# Designing a minibinder for a universal stress protein

The target is a universal stress protein from Actinocrinis, possibly a single domain of it. Its site combines an exposed, largely nonpolar strand with neighboring helices and charged loops.

Target sequence: MTYGPAPIVVGVDGTEASMAALHWAAGEAEAHGAPLIAVHVTDPRGRRGAPYAGRGVYVPTEAQALDEEARVERMIAQSGLEHVKRVFDVGVPSQVLVRFAIGARMLVLGHADNHRRREGEGPYQGPALGSIARACVASATCPVVVVPVPARLPAARERRPEPRHVPVVQHSPMVGARMIYPNRRPVPMAHG

Starting binder, 63 residues: MRFFSSLEEVEEELREEFSGKELEALLEIAREAARRGAVFAVAYPNGDFIYFSKNPENADLLR

Computed backbone of the complex, before any changes:
Amino acid sequence: MTYGPAPIVVGVDGTEASMAALHWAAGEAEAHGAPLIAVHVTDPRGRRGAPYAGRGVYVPTEAQALDEEARVERMIAQSGLEHVKRVFDVGVPSQVLVRFAIGARMLVLGHADNHRRREGEGPYQGPALGSIARACVASATCPVVVVPVPARLPAARERRPEPRHVPVVQHSPMVGARMIYPNRRPVPMAHG
Amino acid sequence: MRFFSSLEEVEEELREEFSGKELEALLEIAREAARRGAVFAVAYPNGDFIYFSKNPENADLLR
């Protein structure tokens, strides 16, 4: 019995940049027959940058994690990708990401381009994604791939009709475990 | 830390620093990044790292 190929790990946070990273990673996983693992890290310190947190309102870490997990699950559902393993954890994002990337073929991250997070975003007070990616490269034991979005290649040529999507009920997998597998188990668990 | 914007140059750098199956995997990933518009980065054992993108505007992504 052999273990499958090394997984591809992708960091996701529900943003458009992380959707681009997810699709990039999915293409690589398909090309190599590799498992695809989407990791989201809830950073309790990041909620200090949220507008309501800046007004002295405490948000329990569990509530923050549930909100972020729901957003990530909606993003994955909207991606239309199957066979995406999910991991939800709490901690310092770069440390958690690097830990799950041990033994991976690559760690894939998104990065909003430098046209500045100022597009109607409220105050952004968490670490910039570039600083997370830099910390990951400094300590990862595999290559890191950063997917910029938009890469100056706007797909605005045509917003062509996507395959019709049917609105789905919010039948989402529940959280509460560290790894959530889709019903169709495409890959065995890593042993390491 | 060094930035490369030429695939040929980053391939030469990788061949100088890595060998065997590890080199083959790194070259493949760098080529995939080039083809698909992503940034490739890898750390050396001594703690330095390089990164590569065919788009020189991406030189600042890891700063």

Every structure and binding outcome here is computed, not measured. Each trial changes the running best, initially the starting binder.

## Trial 1: A38G and R63Q

Binder A38 rests against the target's W24 and V147, while R63 grazes target R134. With A38G and R63Q, does the binder hold on as well as before?

Prediction: No, far less well. The pose shifts, with G38 brushing target V137 and Q63's backbone hydrogen-bonding to target R105. Losing alanine's methyl may matter, but neither change is isolated.

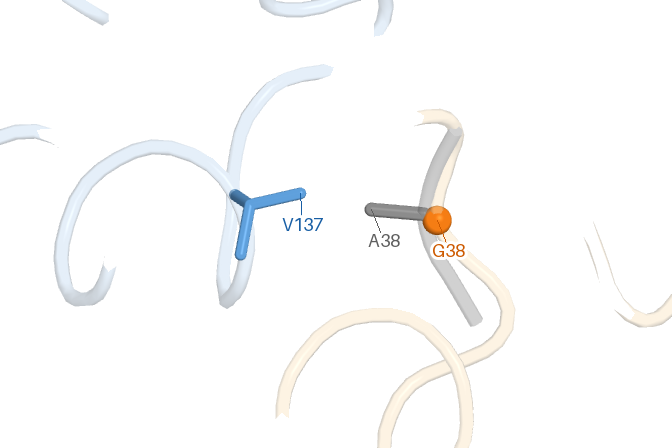
A38G near target V137, with the old binder overlaid on the new pose (old side chain gray, new orange, target blue). Dashes in these pictures mark polar contacts in a single prediction; the text follows the consensus of the predictions, so the two can differ.

## Trial 2: E57K

The binder's loop residue E57 has no steady target contact. Does E57K weaken or strengthen the association?

Prediction: It weakens it greatly, leaving no reliable pose. The contacts do not explain why.

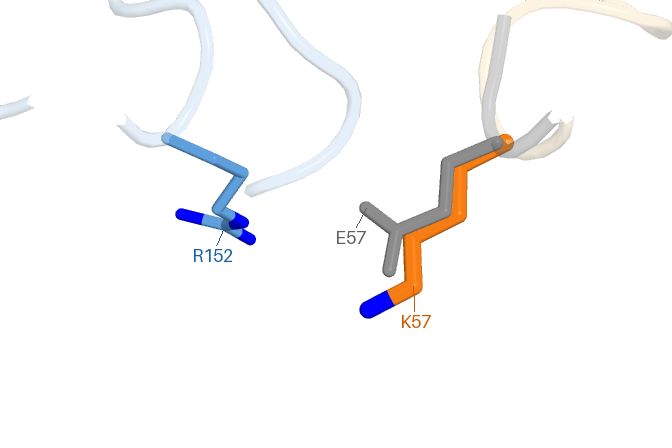
E57K overlaid on the earlier pose, with target R152.

## Trial 3: A25L and E57K

Neither A25, in the binder's second helix, nor E57 steadily touches the target. Is binding enhanced by A25L with E57K?

Prediction: Yes, enhanced, and this becomes the running best. L25 lies against target R105, binder L61 gains target V146, and K57 makes no lasting contact. Since E57K alone fares badly, leucine appears responsible, perhaps by covering arginine's nonpolar stem.

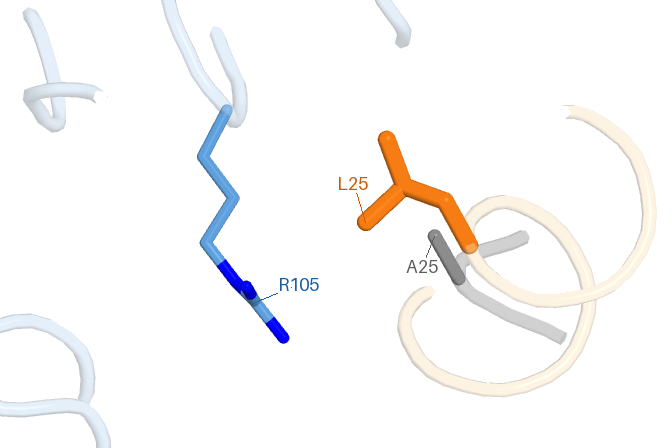
A25L with target R105.

## Trial 4: R36M

Binder R36 stacks against target W24, hydrogen-bonds with it and forms a salt bridge to target E28. Does R36M bring about stronger binding?

Prediction: No, binding weakens sharply, with no dependable pose. Methionine is long but lacks arginine's charge and side-chain hydrogen-bond donors, which are probably needed here.

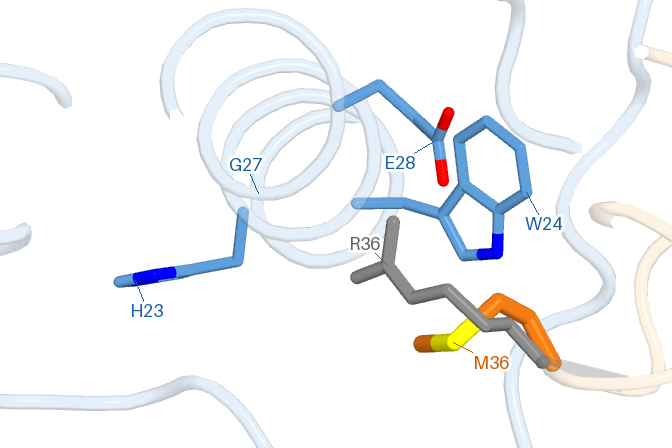
R36M overlaid on the earlier pose, with target H23, W24, G27 and E28.

## Trial 5: A33L

A33, in the binder's second helix, just reaches target W24. If we make A33L, do we lose affinity?

Prediction: Yes, affinity falls steeply, and placement becomes uncertain. Leucine may be too large for this gap.

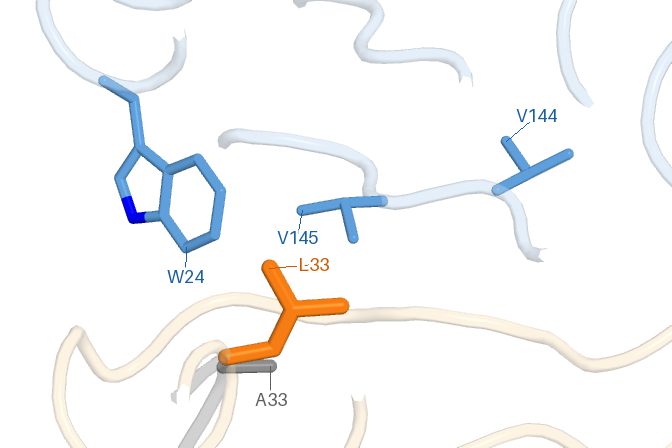
A33L overlaid on the earlier pose, with target W24, V144 and V145.

## Trial 6: E28K

The binder's own E28 forms a salt bridge with target R105. If the binder carried E28K, would binding get stronger?

Prediction: No, it would weaken greatly, with no clear pose. Reversing the charge likely turns attraction into repulsion.

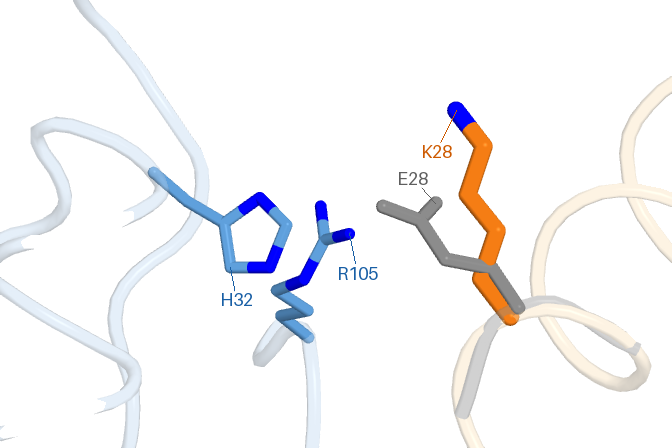
Binder E28K overlaid on the earlier pose, with target H32 and R105.

## Trial 7: N58Y

The binder's loop residue N58 skims target P148. Does the N58Y variant hold on as well as before?

Prediction: Yes, and even better, so it becomes the running best. Y58 lies against target P148 and D113 and hydrogen-bonds to the latter. Binder K57 now forms a salt bridge with D113, and L62's backbone bonds to target R134. Tyrosine's ring and polar tip seem to suit this mixed surface.

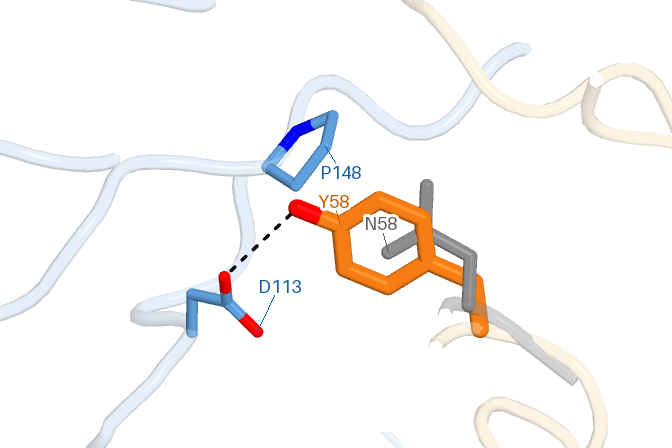
N58Y with target D113 and P148.

## Trial 8: E32M and A41F

Binder E32 presses against the like-charged target E28. Binder A41 touches target V137 and pairs backbones with V144. Do E32M and A41F weaken or strengthen the association?

Prediction: They weaken it greatly. M32 still meets target E28, while F41 keeps alanine's contacts and adds packing with target L129, V144 and V146. Binder Y58 and L61 reach target P127, but the binder-to-target contacts R36 backbone–W24, F49–R134 and L61–V146 disappear. The ring may displace its neighbors, though neither change is isolated.

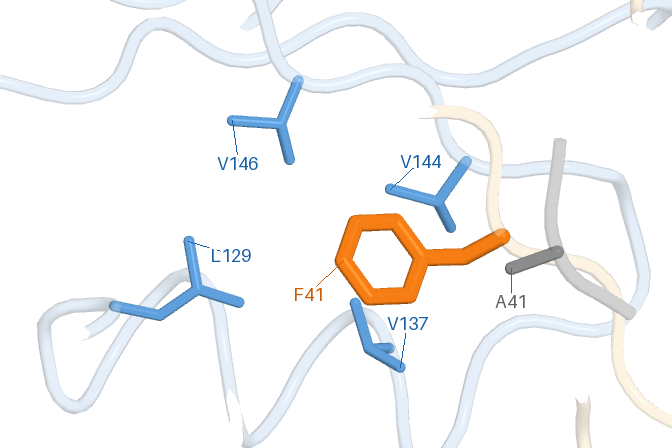
A41F with target L129, V137, V144 and V146.

## Trial 9: A41P

Binder A41, beside target V137, joins its strand to the target's at V144. Is binding enhanced by A41P?

Prediction: No, severely diminished, with no trustworthy pose. Proline lacks a backbone NH and probably disrupts the pairing.

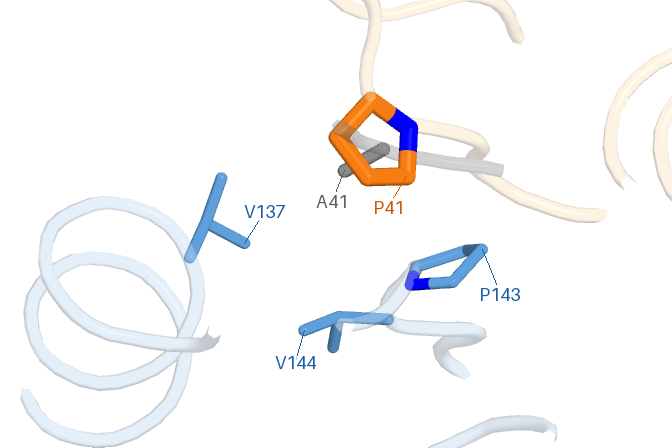
A41P overlaid on the earlier pose, with target V137, P143 and V144.

## Trial 10: A33V

Binder A33 lightly touches target W24. Does A33V bring about stronger binding?

Prediction: No, binding weakens sharply. V33 contacts target W24 and V145, and binder E32 and F49 gain target W24 and A138, respectively. Yet the three contacts lost in trial 8 vanish again. Like leucine, valine seems too bulky here.

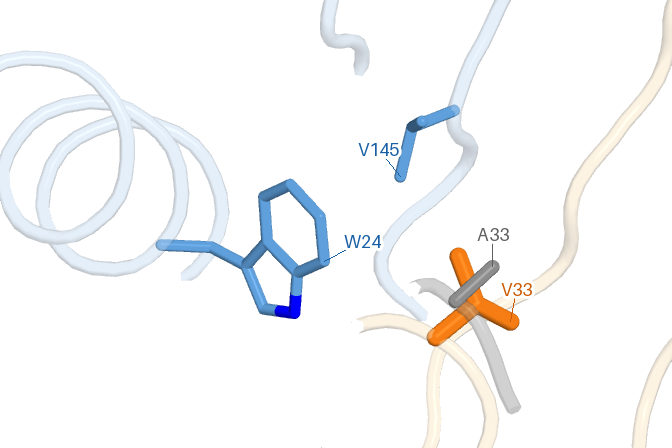
A33V with target W24 and V145.

## Trial 11: E32S

Binder E32 sits against target E28, acid beside acid. If we make E32S, do we lose affinity?

Prediction: No, affinity is about the same, and the running best stays. S32 hydrogen-bonds to target E28, so the like-charge pairing may cost little, or lost packing may offset the relief.

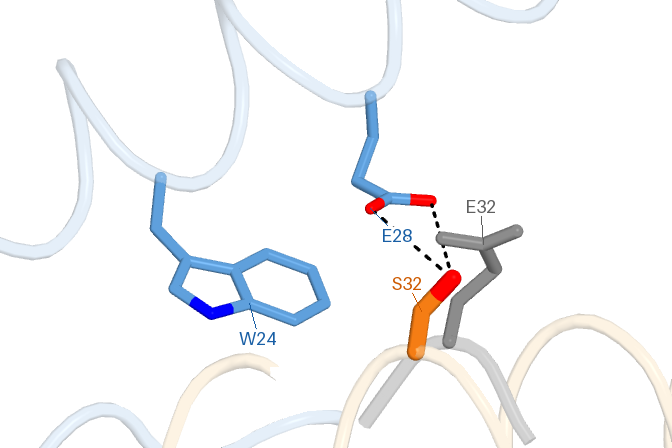
E32S with target W24 and E28.

## Trial 12: F49I

F49, on the binder's third strand, covers target R134 and V137. If the binder carried F49I, would binding get stronger?

Prediction: No, it would weaken greatly, leaving the pose in doubt. Isoleucine probably cannot replace the ring's reach and flat face.

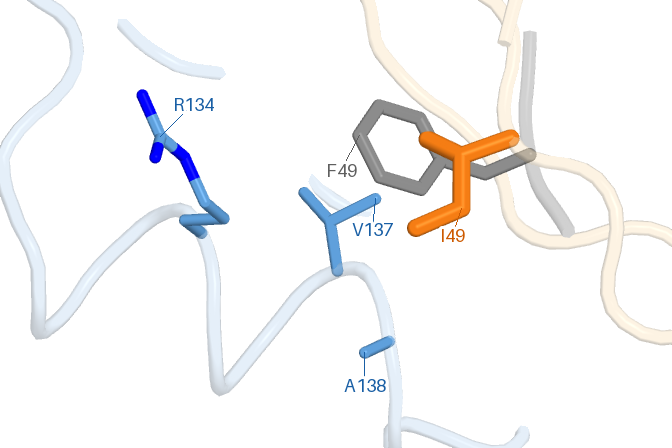
F49I with target R134, V137 and A138.

## Trial 13: L25E

Binder L25 leans on target R105. Does the L25E variant hold on as well as before?

Prediction: No, far less well, and no reliable pose emerges. Although glutamate could pair with arginine, this position apparently favors nonpolar bulk.

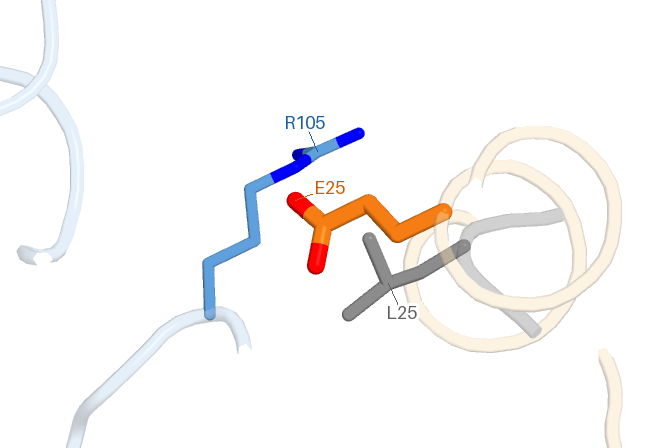
L25E with target R105.

## Trial 14: R63N

The binder's terminal R63 grazes target R134. Does R63N weaken or strengthen the association?

Prediction: It does neither, and the running best stays. N63 grazes the same residue, while binder Y58 loses its packing against target D113. The terminal side chain seems to contribute little.

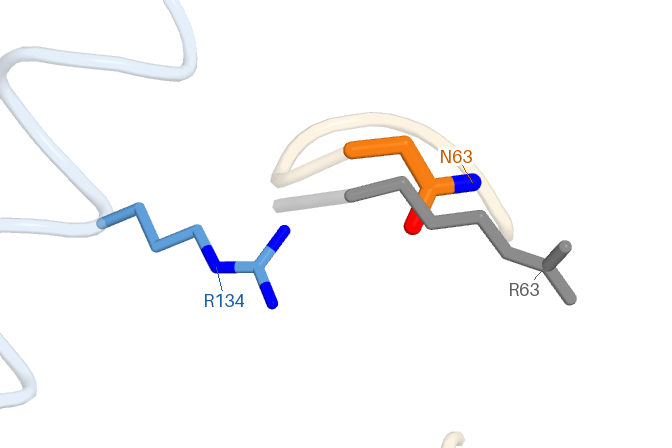
R63N with target R134.

## Trial 15: A41V

Binder A41 faces target V137 and bonds to V144's backbone. Is binding enhanced by A41V?

Prediction: No, greatly diminished, with placement uncertain. Valine normally suits strands, so crowding is the likelier cause, consistent with the phenylalanine and proline variants.

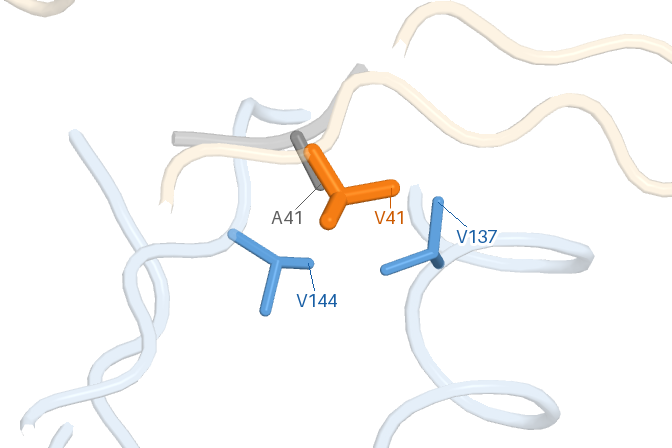
A41V overlaid on the earlier pose, with target V137 and V144.

## Trial 16: A43V and Y58L

The binder's strand residue A43 brushes target V137, and Y58 engages target D113 and P148. Do A43V and Y58L bring about stronger binding?

Prediction: No, binding weakens sharply, without a dependable pose. Leucine cannot make tyrosine's hydrogen bond and valine may crowd the strand, but their effects cannot be separated.

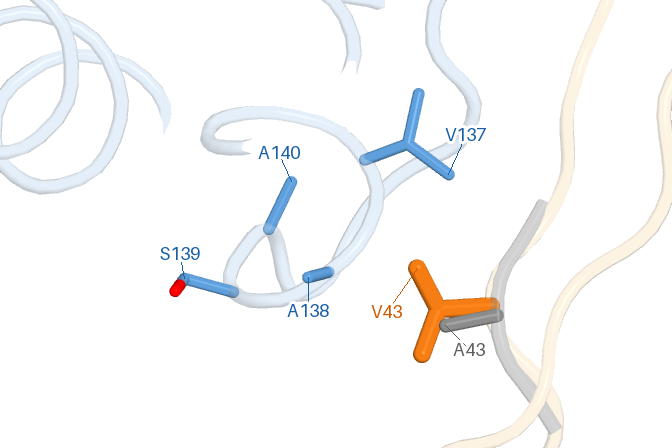
A43V overlaid on the earlier pose, with target V137, A138, S139 and A140.

## Trial 17: I29Y

I29, in the binder's second helix, nestles against target M106 and P143. If we make I29Y, do we lose affinity?

Prediction: Yes, affinity falls steeply, and no clear pose remains. Tyrosine may be too long and polar for this nonpolar patch.

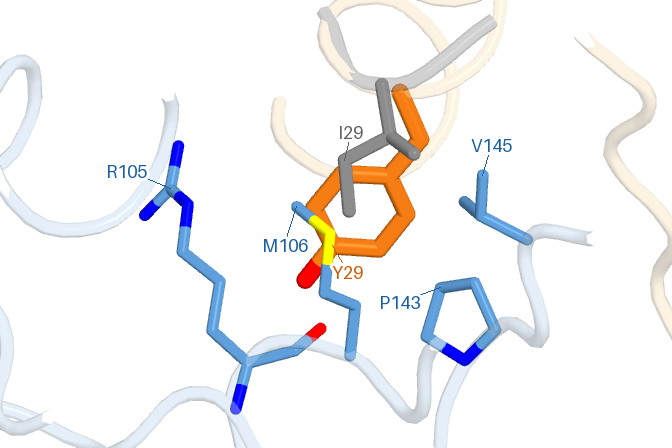
I29Y overlaid on the earlier pose, with target R105, M106, P143 and V145.

## Trial 18: R36K and Y58W

Binder R36 grips target W24 and E28, while Y58 meets target D113 and P148. If the binder carried R36K and Y58W, would binding get stronger?

Prediction: No, it would weaken greatly, with no trustworthy pose. Lysine keeps the charge but lacks arginine's flat bonding group, and tryptophan lacks tyrosine's hydroxyl. Either could be responsible.

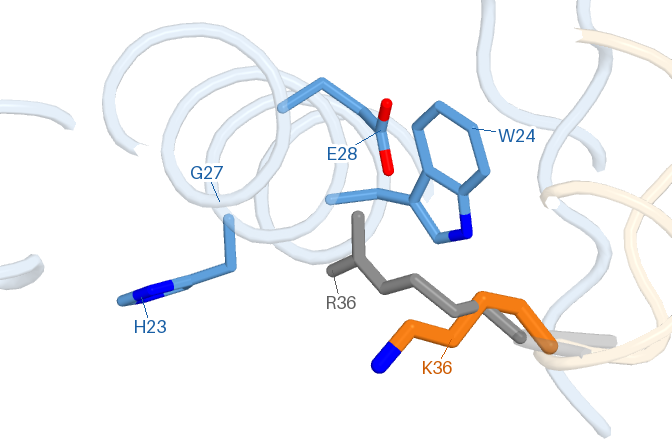
R36K overlaid on the earlier pose, with target H23, W24, G27 and E28.

## What this target wants

The best design, from trial 7, carries A25L, E57K and N58Y. It has a confidently modelled interface and is predicted to bind better than the start.

Final sequence: MRFFSSLEEVEEELREEFSGKELELLLEIAREAARRGAVFAVAYPNGDFIYFSKNPKYADLLR

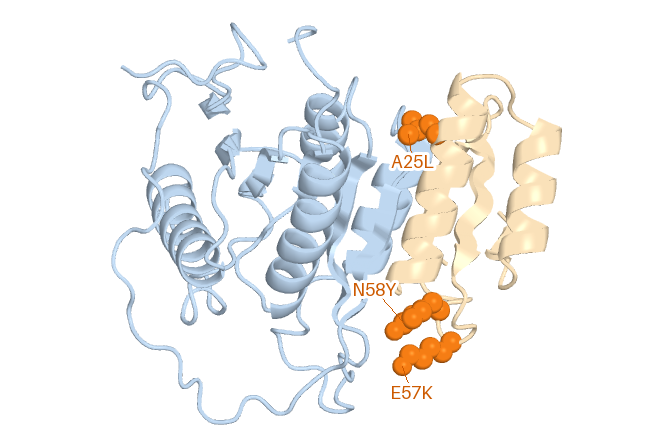
The final complex, with the target pale blue, the binder pale orange and changed side chains as orange spheres.

The predictions favor a binder strand whose V39 and A41 pair backbones with target V146 and V144, with alanine at binder positions 33 and 41 where space seems tight. Nonpolar contacts surround it: binder I29 on target M106 and P143, A38 on target W24 and V147, and aromatic F49 on target R134 and V137.

At the edges, they favor leucine at binder position 25 and glutamate at 28 for target R105, arginine at 36 for target W24 and E28, and tyrosine at 58 for target D113 and P148. Binder K57 also pairs with D113, though E57K alone is predicted to hurt. Binder positions 32 and 63 tolerate serine and asparagine, respectively.

They disfavor added bulk at binder positions 29, 33 and 41, proline in the pairing strand, an acid at 25, a positive charge at 28, and loss of R36's charged group or F49's ring. Extra contacts at one position can come at the expense of others.